The target is a PorT family protein from Muribaculaceae.

Target sequence: MKRLLFLALAITAVALQGFCQDTENWYYETNTSGQEVPRKFLGIRANLDITAPGDATADGIGIELFEPGAGFSAGLVYNTPLGRKFYFEPGLYLYYQTMGCNKDFLYDVESASVRQFGVRIPLQVGMRFKTRTGFFSISTGPGINIGLSGKLHAEESGQSVNVDVYKDDLNRFDINWNFGCAIHFKQWMIGLNGNMGILNMLKDIDEVKWHQNFITIGFGYNFAI

Starting nanobody sequence: EVQLVESGGGLVQPGRSLTLSCAASGFIIGNSYMGWYRQAPGKQRELVAAIAGGRINYADSVKGRFTISRDNAKNSIYLQMNSLRPEDTALYYCALKAFDITRPSGLLKTYWGQGTQVTVSS

All structures and outcomes here come from computation, not from experiment.

The first variant puts serine in place of Ala52, leucine in place of Phe99 and Gly106, and isoleucine in place of Leu107. Ala52 and Gly106 only graze the target. Phe99 lies against target Leu65, Phe66, Cys101, Phe105 and Leu106, and Leu107 against target Phe66, Leu152, Asp169 and Leu170. Should these changes be adopted, the target is predicted to be held about equally tightly, so the start remains the running best. The new Leu106 takes over Leu107's partners while Ile107 keeps only Asp169, suggesting that contact is mostly redistributed.

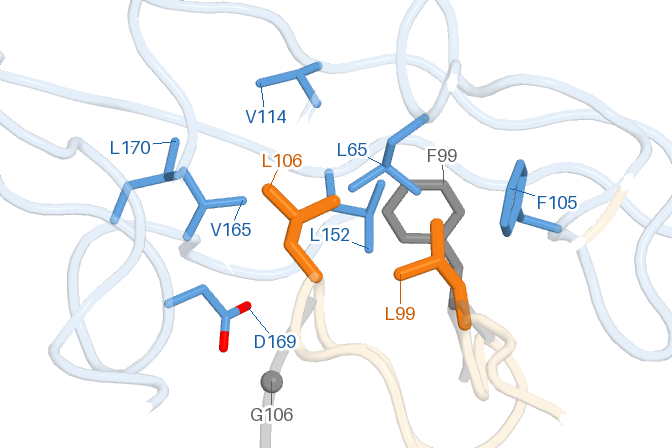
Leucine in place of Phe99 and Gly106 (old side chains gray, new orange), with target Phe105, Leu152 and Asp169 in blue. Each close-up shows one of several predicted models, with close polar atoms joined by dashes; the description keeps to bonds found in a majority of the models.

The next variant has phenylalanine in place of Tyr33, threonine in place of Ile56, and again leucine at 99 and 106. Tyr33 touches target Ala58 and hydrogen-bonds to target Asp59, while Ile56 is peripheral. This binder is a weaker predicted hit than the running best. Phe33 adds contact with target Ile61 and Ile63 but lacks the hydroxyl that bonded to Asp59, a plausible cost.

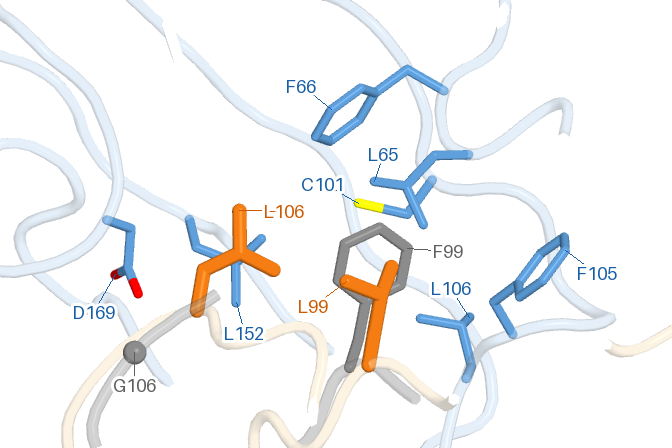
Leucine in place of Phe99 and Gly106, with target Phe66, Phe105 and Leu152.

Alanine in place of Ser32 and proline in place of Arg103, both making little or no target contact, now accompany leucine at 99 and isoleucine at 107. The prediction is enhanced binding, and this becomes the running best. Leu99 keeps the backbone hydrogen bonds to target Phe105 and Tyr107 and reaches target Leu152, while Ile107 covers target Leu65, Phe66, Asp169 and Leu170. Proline may also stiffen the binder's CDR3 loop, but no change can be credited alone.

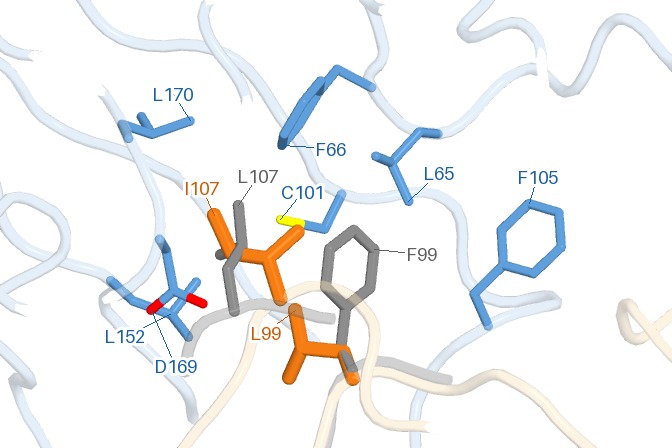
Leucine in place of Phe99 and isoleucine in place of Leu107, with target Phe66, Cys101 and Leu152.

Next come glutamine in place of Ile101, which touches target Val109, Ala154 and Val161, and tyrosine in place of Gly106. Predicted binding deteriorates versus the running best. Gln101 retains only Val109, and Tyr106 hardly reaches the target. A polar amide probably suits this hydrophobic patch poorly.

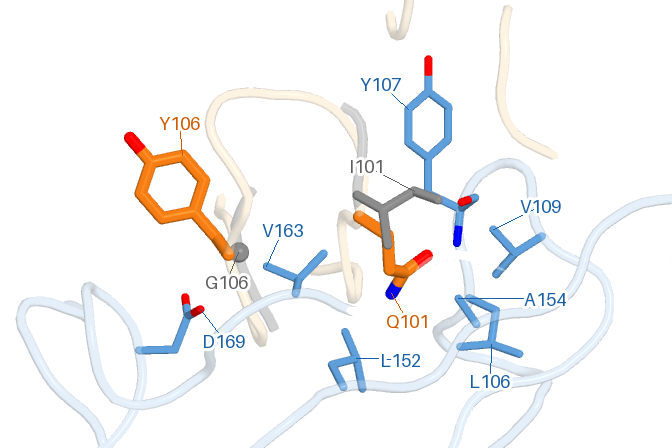
Glutamine in place of Ile101 and tyrosine in place of Gly106, with target Val109, Ala154 and Asp169.

Another variant puts arginine in place of Asn57, proline in place of Leu99, lysine in place of Gly106 and tryptophan in place of Leu108. Asn57 and Leu99 both hydrogen-bond to the target's backbone, and Leu108 touches target Val208. So changed, the binder is expected to bind far less strongly. No reliable complex emerges. Proline lacks a backbone amide hydrogen, so it may break the pairing at 99.

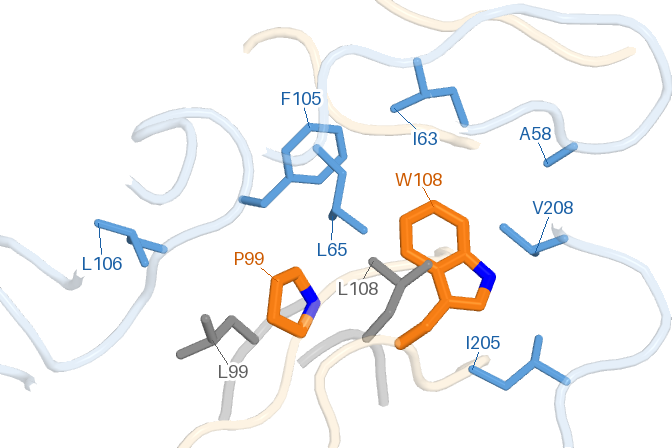
Proline in place of Leu99 and tryptophan in place of Leu108, with target Phe105, Leu106 and Val208.

Tyrosine in place of Arg55 is paired with asparagine in place of Ile107. Arg55 forms a salt bridge with target Asp55, and Ile107 rests against target Phe66 and Leu170. In the model, this binder greatly underperforms the running best. It cannot be placed with confidence, and losing either the charge or the hydrophobic contact could be responsible.

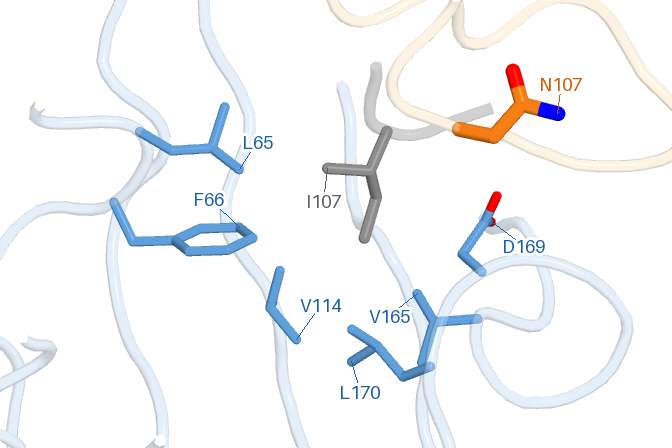
Asparagine in place of Ile107, with target Leu65, Phe66 and Leu170.

Now serine stands in place of Asn31, phenylalanine in place of Tyr33 and valine in place of Leu108, whose target partners include Asp104, Asp59 and Val208, respectively. Should these changes be adopted, the target is predicted to be held more weakly. Ser31 hydrogen-bonds to Asp104 and Val108 shifts to target Leu65 and Ile205, but Phe33 loses Asp59, again suggesting that the hydroxyl matters.

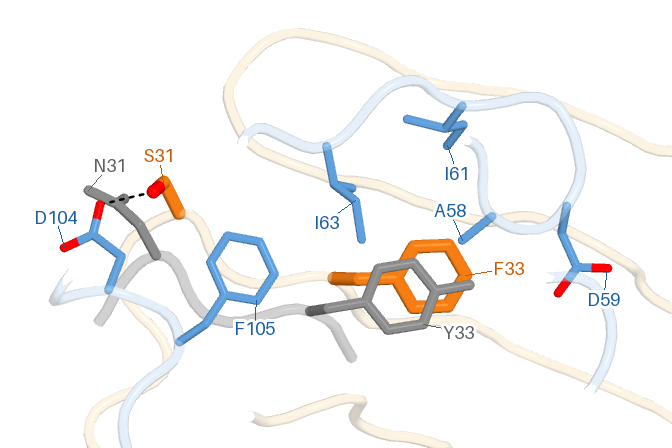
Phenylalanine in place of Tyr33 and serine in place of Asn31, with target Asp59 and Asp104.

Serine in place of Ala50, which skims target Asp59 and Ile61, comes with lysine in place of Leu99, which sits among target Cys101, Leu106 and Leu152. The result is a far weaker predicted hit than the running best. There is no dependable structure, but burying a charge among those nonpolar residues is a likely penalty.

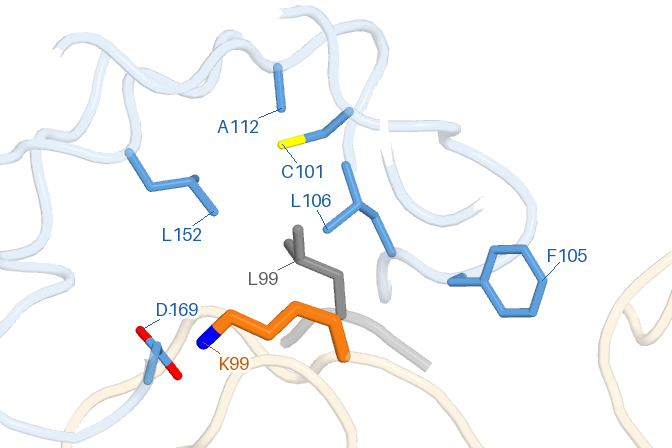
Lysine in place of Leu99, with target Cys101, Leu106 and Leu152.

Consider tyrosine in place of both Ala32 and Gly106, which scarcely meet the target, and asparagine in place of the salt-bridging Arg55. The prediction is greatly reduced binding. Tyr32 gains contact with target Asp104 and Phe105 and a hydrogen bond to the target's backbone. Asn55, however, loses the bonds to target Asp55 and Gly62, which probably outweighs those gains.

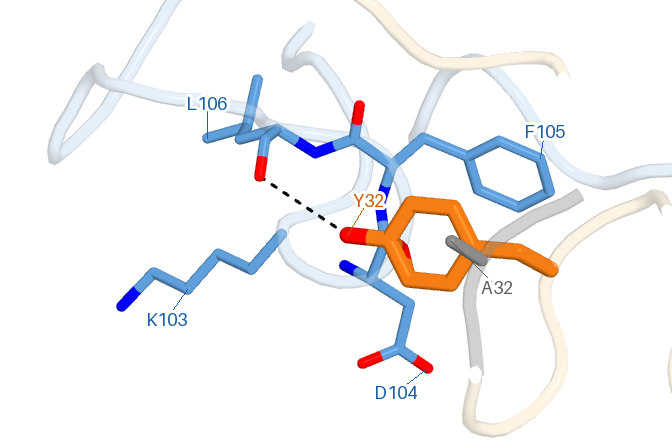
Tyrosine in place of Ala32, with target Asp104, Phe105 and Leu106.

Asparagine in place of Ile28, which has no lasting target contact, is combined with valine in place of Ile101, which touches target Val109, Ala154 and Val161. Predicted binding improves over the running best, and both changes are carried forward. Val101 stays on the hydrophobic patch, against target Leu152 and Ala154, though the contacts do not explain the gain.

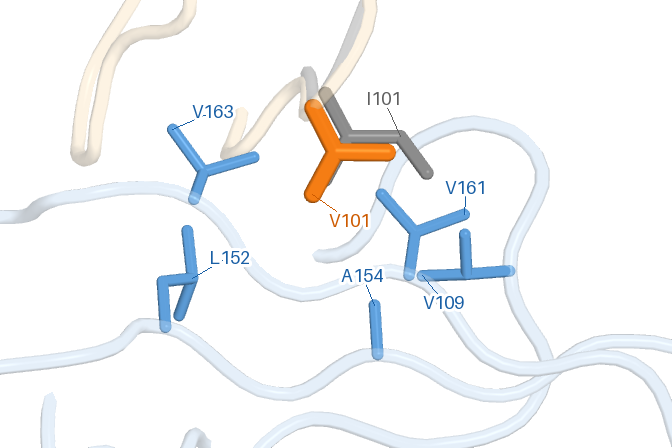
Valine in place of Ile101, with target Val109, Leu152 and Ala154.

The following variant has lysine in place of Arg55, arginine in place of Asp100 and histidine in place of Tyr111. Arg55 pairs with target Asp55, while Asp100 touches target Tyr107 and Tyr111 just brushes it. So changed, the binder is expected to bind more strongly, and it becomes the running best. Lys55 preserves the salt bridge, Arg100 and His111 both lie against Tyr107, and binder Val101 gains a backbone hydrogen bond to target Asp108 and contact with target Val109 and Val161. A better-seated CDR3 may be the joint effect.

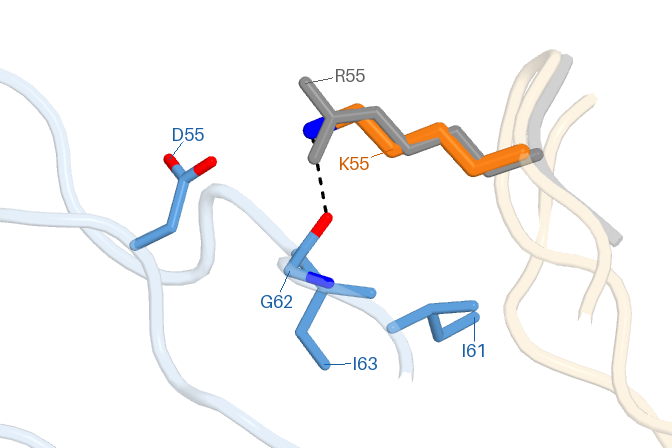
Lysine in place of Arg55, with target Asp55, Ile61 and Gly62.

Next are aspartate in place of Asn31, glutamine in place of Lys55, serine in place of Arg100 and tryptophan in place of Val101. The old residues' target partners include Asp104, Asp55, Tyr107 and Val109, respectively. This binder is predicted to fall far short of the running best. Its placement is uncertain, but a lost salt bridge, repulsion from Asp104 and crowding at 101 are all possible causes.

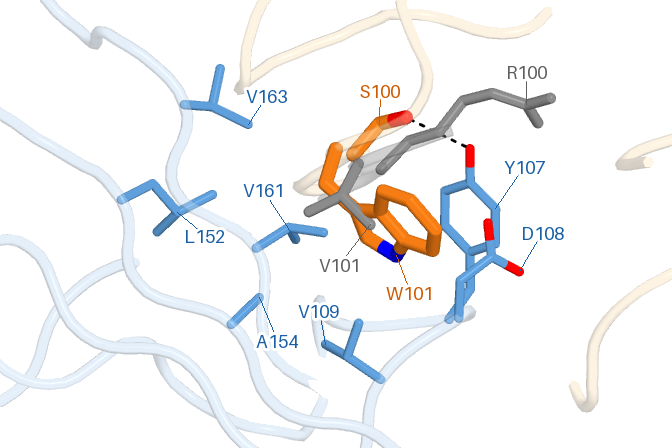
Tryptophan in place of Val101 and serine in place of Arg100, with target Tyr107, Asp108 and Val109.

Another variant puts leucine in place of Lys55, methionine in place of Asn57, phenylalanine in place of Val101 and tyrosine in place of Ile107. Lys55 and Asn57 bond to target Asp55 and Asp59, while Val101 and Ile107 occupy hydrophobic patches. With these changes, the target is predicted to be held far more weakly. No trustworthy complex results, perhaps because polar bonds disappear while rings crowd sites suited to smaller side chains.

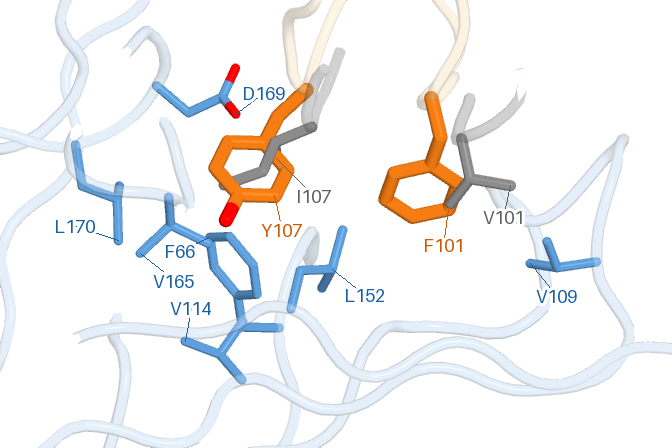
Phenylalanine in place of Val101 and tyrosine in place of Ile107, with target Phe66, Val109 and Leu170.

Aspartate in place of Tyr33, the partner of target Asp59, comes with leucine in place of Thr110, which makes no consistent contact. This is a far weaker predicted hit than the running best. The model finds no convincing arrangement. Aspartate plausibly both forfeits the ring's packing and repels Asp59.

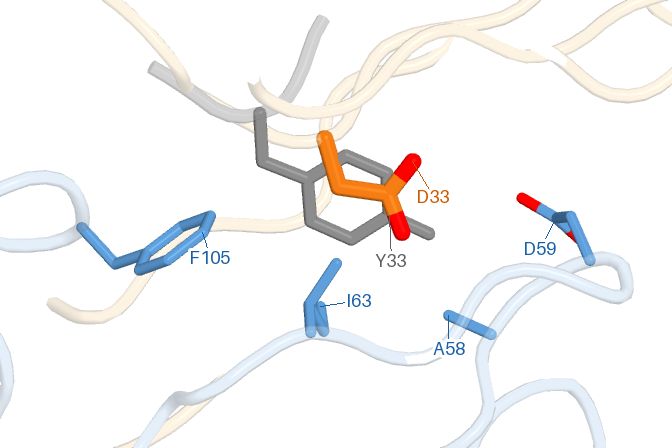
Aspartate in place of Tyr33, with target Ala58, Asp59 and Phe105.

Now take threonine in place of the salt-bridging Lys55, glutamate in place of Ser105 and glutamine in place of Gly106. The latter two residues graze target Val163 and Asp169, respectively. The prediction is greatly reduced binding. Gln106 reaches target Asp168, but Thr55 keeps only target Ile61, and binder Lys97 loses its salt bridge to target Asp59. The missing charge pairs probably matter, and Glu105 may be repelled by Asp168 and Asp169.

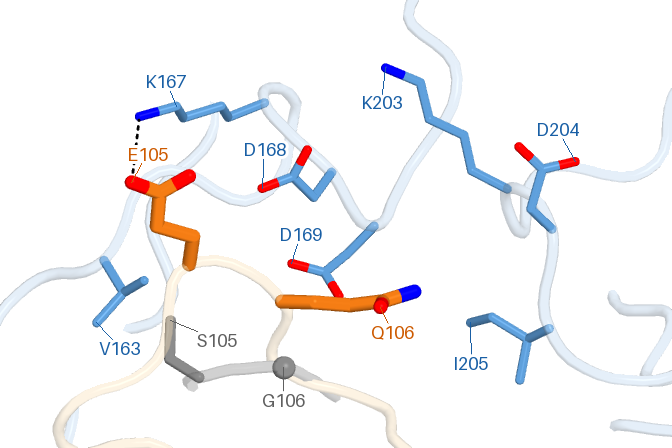
Glutamine in place of Gly106 and glutamate in place of Ser105, with target Val163, Asp168 and Asp169.

The overall best design carries Asn28, Ala32, Lys55, Leu99, Arg100, Val101, Pro103, Ile107 and His111, and is predicted to bind far better than the start, with a confidently modelled interface.

Final sequence: EVQLVESGGGLVQPGRSLTLSCAASGFNIGNAYMGWYRQAPGKQRELVAAIAGGKINYADSVKGRFTISRDNAKNSIYLQMNSLRPEDTALYYCALKALRVTPPSGILKTHWGQGTQVTVSS

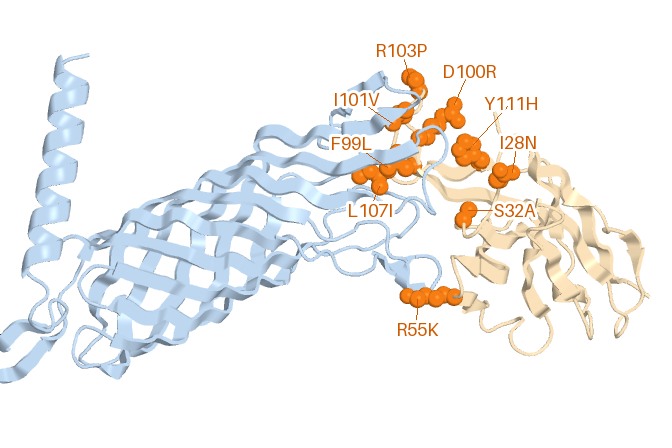
The final complex, with the target pale blue, the binder pale orange and side chains that differ from the start as orange spheres.

The predictions favor a binder that meets the target's acidic loop residues with polar partners. Binder position 55 is best kept lysine or arginine, facing target Asp55, while binder Tyr33, Tyr37, Asn57 and Lys97 bond to target Asp59. In CDR3, they favor moderate aliphatic side chains at 99, 101, 107 and 108 for the hydrophobic patches, with the backbone at 99 free to pair with target Phe105 and Tyr107, and binder Arg100 and His111 against that tyrosine.

They disfavor removing the positive charge at 55, replacing Tyr33, putting proline or lysine at 99, and putting polar or aromatic side chains at 101 or 107. No variant that enlarges Gly106 improves predicted binding. Because every variant combines changes, each of these single-position preferences remains an inference.